Interviewer: The target is uracil-DNA glycosylase from Alteromonadaceae: MKGHDELAAEARNCALCAPYLPHTPNPIFSTAKFAKVLIIGQAPGLKAHESGIAFNDASGDRLRSWLSVSKPTFYNPKLISILPMGFCFPGYKNGADAPPRKECAPTWHQAFLSQIRPELTVYIGRYAQQYYLPEYKNLTDAVYTTFAANAGHVALPHPSGRNNRWLAKNKWFEEESLPMLQHYVSNALQN

The starting design is a 63-residue minibinder: MLSPWERFEEEFEERLAEFAEENGLDPEEEKAFYYQEALQDAWYSDDPAEALLDFDFSEFLPE

Backbone model:
Amino acid sequence: MKGHDELAAEARNCALCAPYLPHTPNPIFSTAKFAKVLIIGQAPGLKAHESGIAFNDASGDRLRSWLSVSKPTFYNPKLISILPMGFCFPGYKNGADAPPRKECAPTWHQAFLSQIRPELTVYIGRYAQQYYLPEYKNLTDAVYTTFAANAGHVALPHPSGRNNRWLAKNKWFEEESLPMLQHYVSNALQN
Amino acid sequence: MLSPWERFEEEFEERLAEFAEENGLDPEEEKAFYYQEALQDAWYSDDPAEALLDFDFSEFLPE
């Protein structure tokens, strides 16, 4: 059984999607075996691709505010690991980021998940939610129900400004769910 | 014959037009938003056009 460091090194050299990516593959993820919180996000954007740093944008600022964590905590993989549905920037489609490559999560996620046993898993956005929580037919139901269940995972809307319409319609998320999220994250990080 | 994603694109245009008319919306102004939501909803489906049939456009209307 290969260890986490060997698995991560293999994933960082992945070129499976090279013919379909706009740039040389640059897998962006941050994992550690004993992570307390695991974030399963969507895919890196162009800025993350260029810097090698996940969530180094306004969406990341909002996400860290939602979690109530500092940048040092957020970027410490032994506290918070980040395992996107697609590791590589997929390019643009119709003026927005393209979907994560379909191949990526089936290739890599189970190997990482067999080794990472977090106290809390956070699924961000519809791609992650649909893939891991397919019993919910929409993101809103998944977000509401997973927070109420308190069963070791939650779904979130993506923190992008593109989701401001969803946030305005679902004010219970900011008023009720975010305080619960901050409590769940704080508890997970203490253990 | 249209590919699965070409069928999705055609069905999306028809559904958006109907939805926009029913709700007093400008389909040209709303297209980018609803397309992204519908695409996300269908992405891991084996049949994207069929997944679109279950997509709830009204989810994103104001109250």

How does it sit?

Designer: Mostly along its second helix. Binder E30 and F33 meet target R165, binder Q40 and D41 meet target R126, and binder W43 and Y44 lie around target Y127. The binder's tail reaches target T140 and K169. Every structure and binding verdict here is a prediction, not a measurement.

Interviewer: Binder F33 rests on target R165, and Q40 on target R126 and Y127. Does binding survive F33V with Q40F intact?

Designer: No, it is predicted to weaken sharply, with no reliable pose. Valine may lack reach, or phenylalanine may crowd its site; the pair leaves that open.

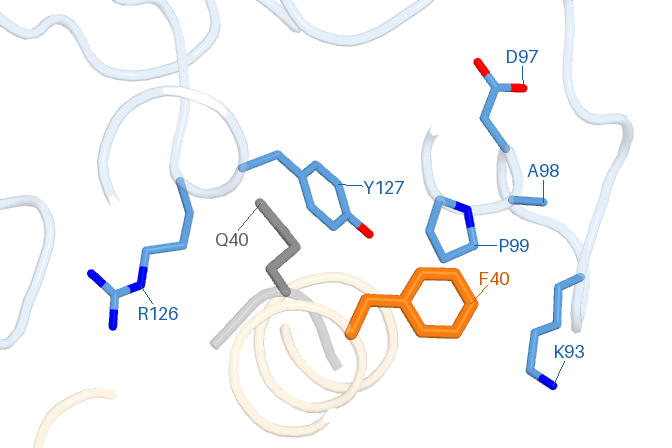
Q40F overlaid on the parent pose, with the old side chain gray, the new one orange, and target residues including P99, R126 and Y127 blue. These views use one predicted model apiece and draw its polar contacts as dashes; the text goes by what most predictions agree on, which may be fewer bonds.

Interviewer: Binder D46, in a loop, and A51, in the third helix, make no lasting target contact. Is D46E with A51K worth synthesizing for tighter binding?

Designer: Likely so: predicted binding improves, and this becomes the parent sequence. E46 still holds nothing, and K51 sits near the similarly charged target R126, so the contacts don't explain the gain.

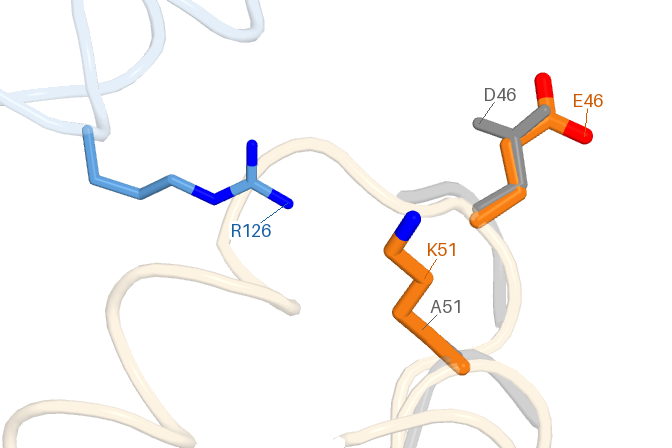
A51K and D46E, with target R126.

Interviewer: Binder E30 forms a salt bridge with target R165. E30D: good idea or bad?

Designer: Bad; computed binding drops steeply, and the binder cannot be placed with confidence. Aspartate keeps the charge but is one carbon shorter, so reach probably matters.

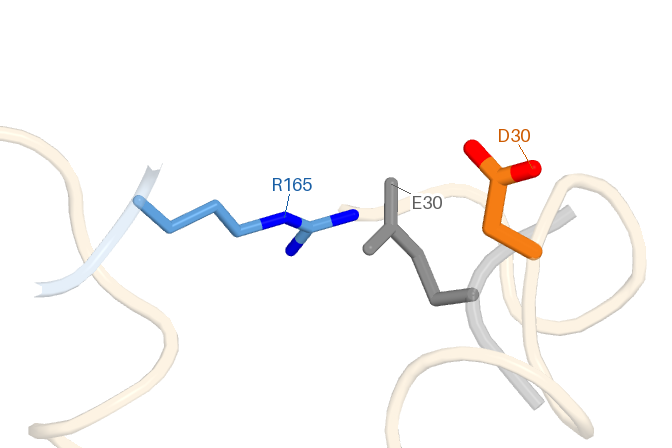
E30D overlaid on the parent pose, with target R165.

Interviewer: Binder E37, in the second helix, only grazes target N163. Does E37D tighten or loosen binding?

Designer: It loosens it greatly in the prediction, leaving no dependable pose. So faint a contact hardly explains that, though aspartate's poorer fit in helices may contribute.

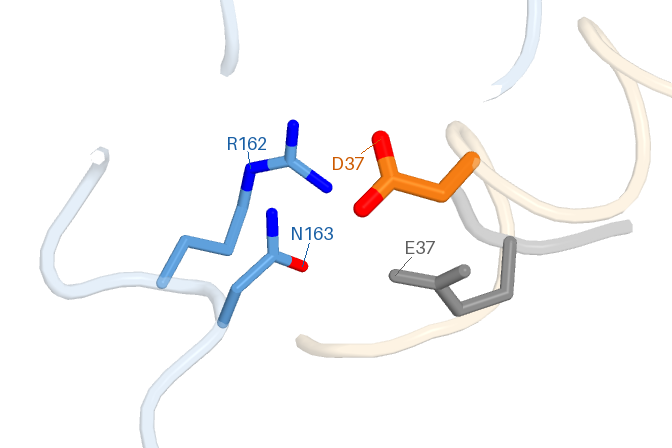
E37D overlaid on the parent pose, with target R162 and N163.

Interviewer: E30W replaces the glutamate paired with target R165. Where does it land relative to the parent sequence?

Designer: Below it in predicted binding. Tryptophan lies against R165 and binder Y44 gains target K102, but binder F33 loses R165 and binder S58 loses target K169. The ring may partly compensate for the salt bridge.

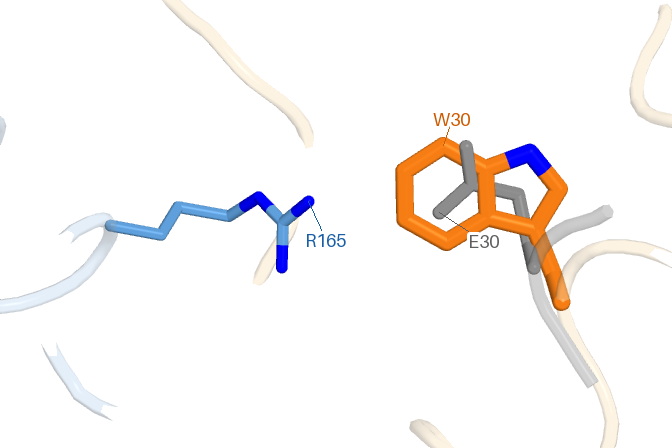
E30W, with target R165.

Interviewer: Take both glutamates, by target R165 and N163. Does binding survive E30R with E37D?

Designer: No, modelled binding weakens severely, with no credible pose. Arginine could repel target R165, but E37D alone already does comparable damage.

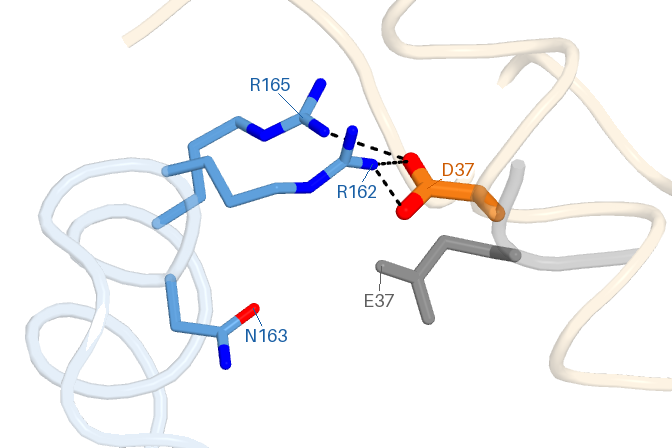
E37D, with target R162, N163 and R165.

Interviewer: Binder Y35 brushes target K93 and N94, while Y44, in a loop, nestles against target M85, Y127, Q130 and Y131. Is Y35M with Y44R worth making?

Designer: No, it is expected to bind far worse, and its placement is uncertain. Putting a charge into Y44's largely nonpolar site is my suspect, though neither replacement is isolated.

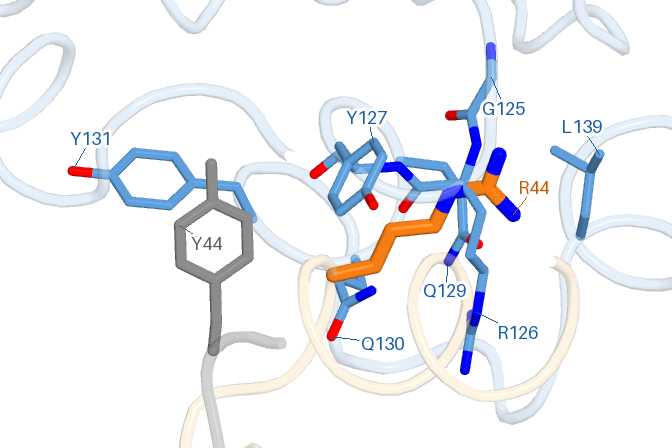
Y44R overlaid on the parent pose, with target residues including Y127, Q130 and Y131.

Interviewer: Binder F60, in the tail, skims target R165 and K169. Is F60Q a good idea?

Designer: No, predicted affinity drops. Glutamine skims the same residues, but binder S58 and E59 lose hydrogen bonds to target K169 and T140, respectively. The ring may help position the tail.

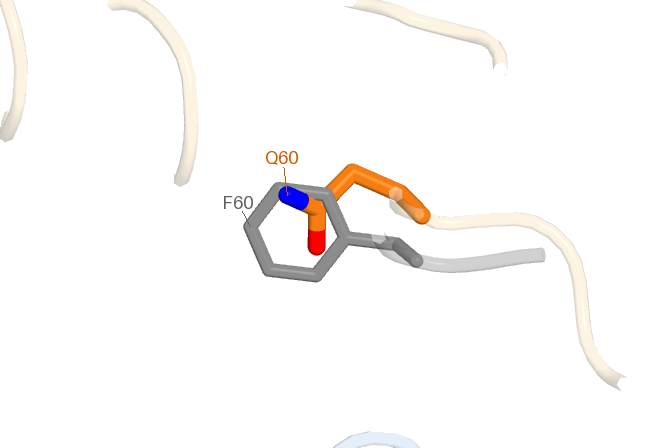
F60Q, with no target residue near enough to draw.

Interviewer: Binder E37 grazes target N163, and S58 has a backbone hydrogen bond with target K169. With E37T and S58E, is binding tightened or loosened?

Designer: Loosened, by the look of the prediction. Neither new residue holds the target, and binder E59 loses its bond to target T140. Binder K31, A32 and Y35 gain contacts along target K93 to G95, apparently too little to offset a looser tail.

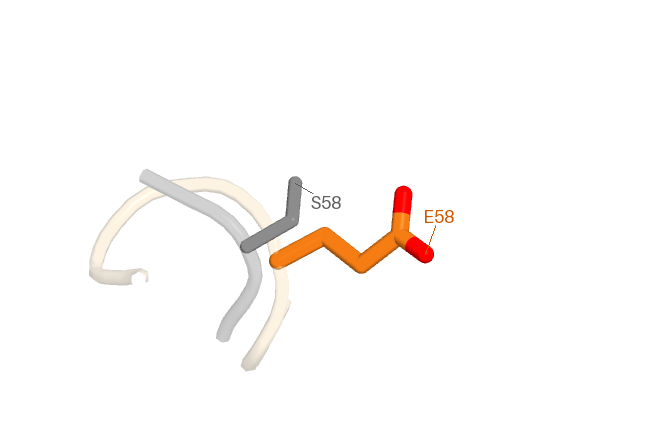
S58E, with the old binder overlaid on the new pose and no target residue near enough to draw.

Interviewer: Binder Q40 lies against target R126 and Y127, with a backbone hydrogen bond to target Q130; binder L61 has one to target K169. Where does Q40L with L61M land?

Designer: Far below the parent sequence in computed binding, without a trustworthy pose. Losing glutamine's polar tip may matter, but this design cannot separate the replacements.

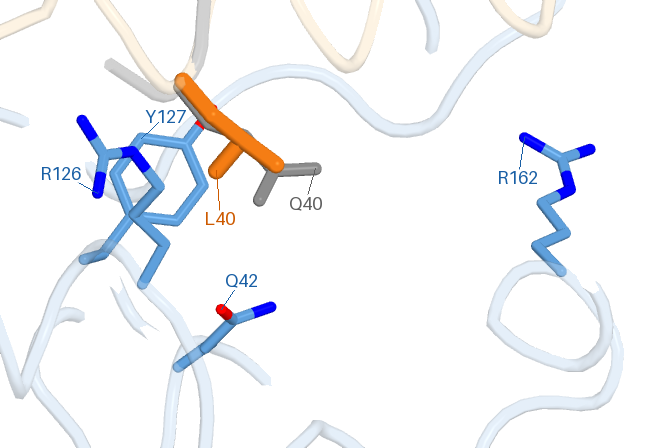
Q40L, with target Q42, R126, Y127 and R162.

Interviewer: Binder Y34 lightly meets target R165. Binder E59 rests on target N138 and hydrogen-bonds with T140 and, through backbone, K169. Does binding survive Y34D with E59R?

Designer: No, it is predicted to weaken greatly, and no convincing pose emerges. Arginine may be unwelcome on this positive surface, and aspartate may unsettle the helix.

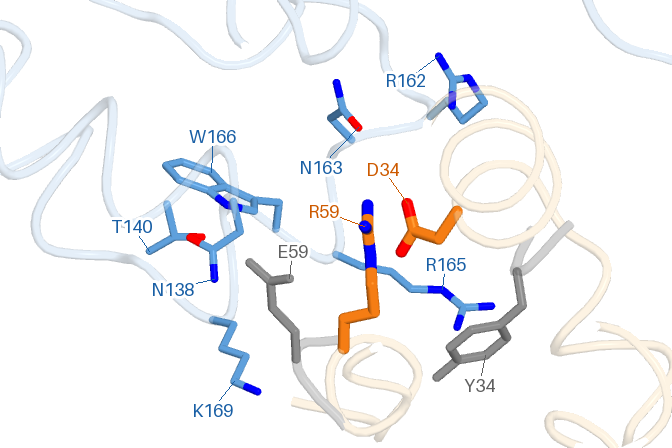
E59R and Y34D overlaid on the parent pose, with target residues including N138, T140, R165 and K169.

Interviewer: Is Q40L alone, at that site against target R126 and Y127, worth synthesizing?

Designer: No, expected binding is far worse, again with no reliable pose, so L61M isn't needed for the loss. Designs with leucine or phenylalanine here all fare badly, suggesting the site prefers a slender polar side chain.

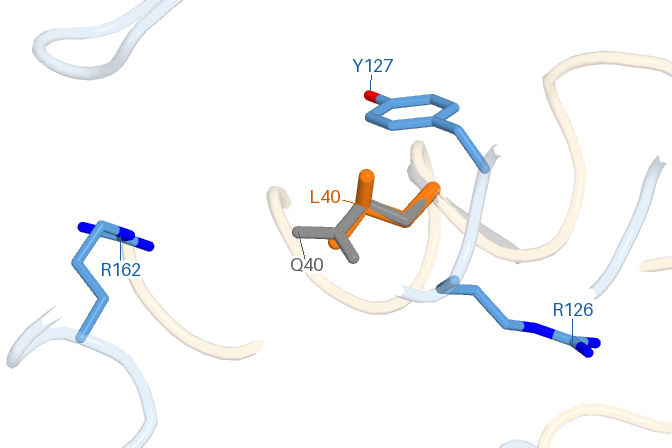
Q40L, with target R126, Y127 and R162.

Interviewer: Binder E30 pairs with target R165, and E59 engages target N138, T140 and K169. E30L with E59D: good idea or bad?

Designer: Bad; predicted binding falls a long way. L30 makes no lasting contact, D59 merely brushes target K169, and binder S58 loses its bond there. Two anchors seem weakened at once, in unknown shares.

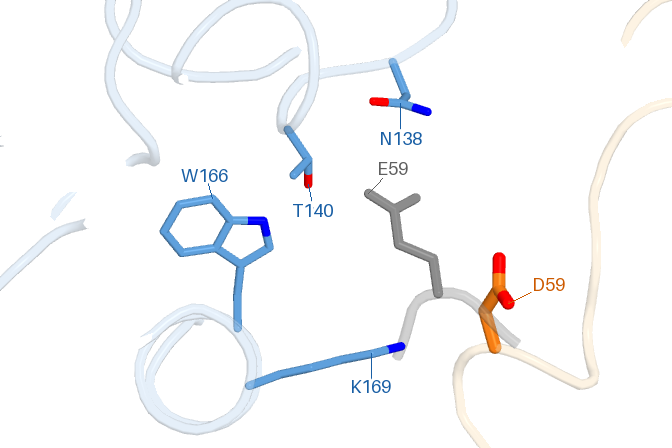
E59D, with target N138, T140, W166 and K169.

Interviewer: In the second helix, binder A32 has no stable contact, while D41 forms a salt bridge with target R126. Do A32S and D41Q tighten or loosen binding?

Designer: They tighten it in the prediction, and both join the parent sequence. S32 stays free, and Q41 lies against target Q130. Binder E37 and E59 now form salt bridges with target R126, binder K51 no longer sits close to it, and binder D56 hydrogen-bonds with target N138. That rearrangement plausibly outweighs the lost bridge, though neither replacement earns sole credit.

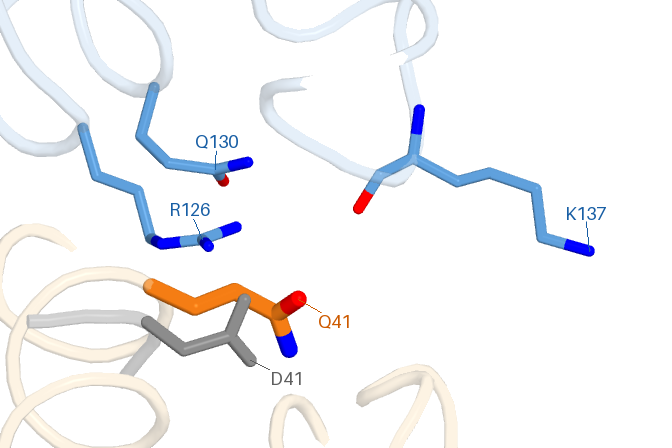
D41Q, with target R126, Q130 and K137.

Interviewer: Binder F33 leans on target R165, and Y44 on target M85, Y127 and Y131. Where does F33Y with Y44R land?

Designer: Far below the new parent sequence in modelled binding, its pose unresolved. Both designs containing Y44R fare badly, which casts suspicion on arginine without clearing F33Y.

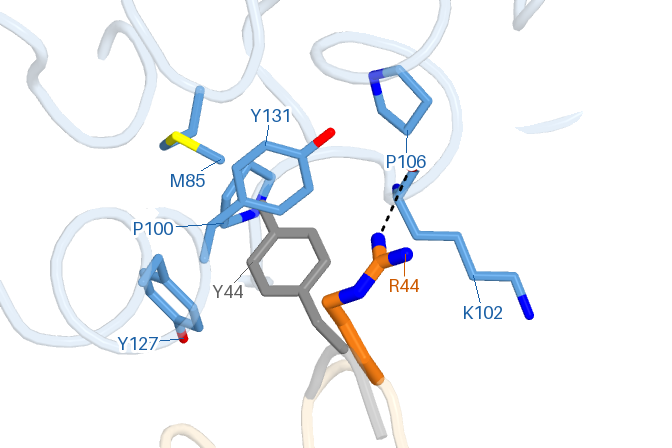
Y44R, with target residues including M85, K102, Y127 and Y131.

Interviewer: Does binding survive F33M, replacing just the ring against target R165?

Designer: Not intact; it is predicted to weaken. Methionine only grazes R165, so a flat ring probably supports the arginine better than a flexible chain.

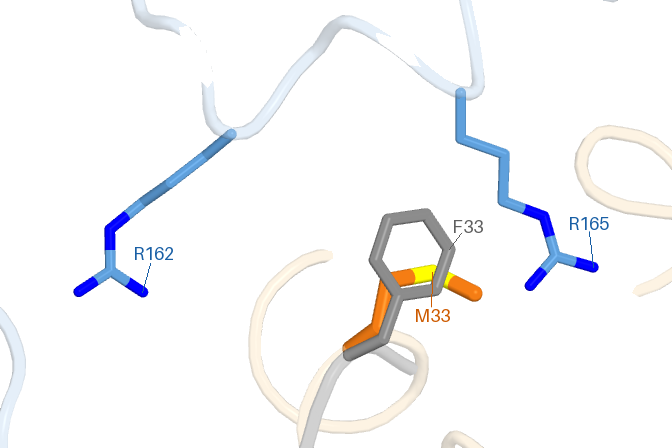
F33M, with target R162 and R165.

Interviewer: Binder Q41 rests against target Q130. Is Q41Y worth making for tighter binding?

Designer: Likely yes: computed binding improves, and the replacement is kept. Tyrosine retains the Q130 contact, and binder L39 settles onto target P99. The broader ring may seat the helix better.

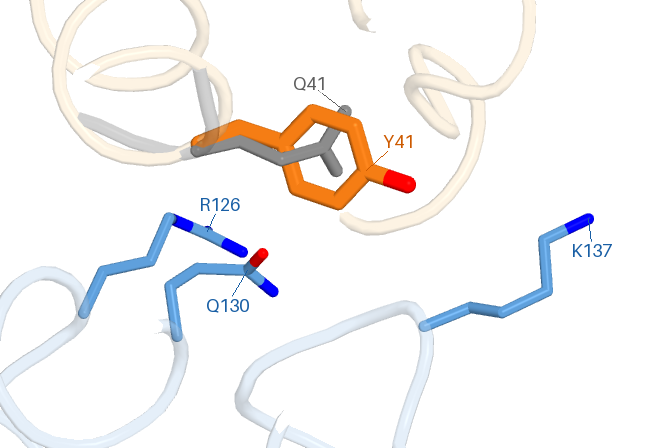
Q41Y, with target R126, Q130 and K137.

Interviewer: Which design is best overall?

Designer: The one carrying A32S, D41Y, D46E and A51K, with a confident modelled interface and far better predicted binding than the start: MLSPWERFEEEFEERLAEFAEENGLDPEEEKSFYYQEALQYAWYSEDPAEKLLDFDFSEFLPE

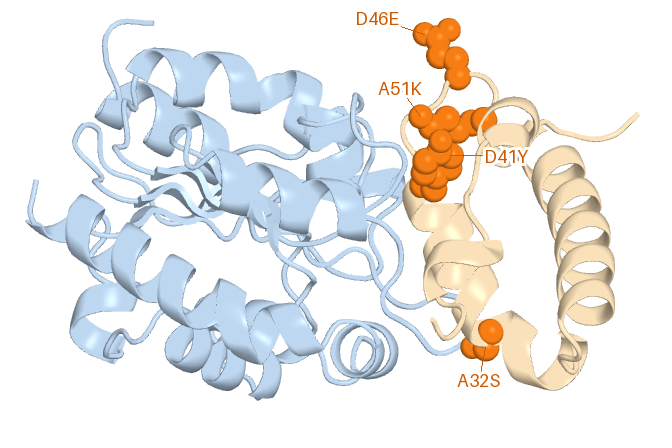
The final complex, with the target pale blue, the binder pale orange, and side chains changed from the start as orange spheres.

Interviewer: What does this target want from a binder?

Designer: The predictions favor glutamates that reach its arginines: binder E30 for target R165, and binder E37 and E59 for target R126. They favor aromatic rings too, with binder F33 on target R165, Y41 on target Q130, and W43 and Y44 around target K102 and Y127, although W43 is never varied. Binder Q40 seems best kept as glutamine, and binder E59 and F60 hold the tail against target T140 and K169.

They disfavor aspartate at binder positions 30 and 37, tryptophan at 30, leucine at 40, and giving up the rings at 33 and 60. Arginine at 44 or 59 also looks worth avoiding, though that rests on paired replacements alone.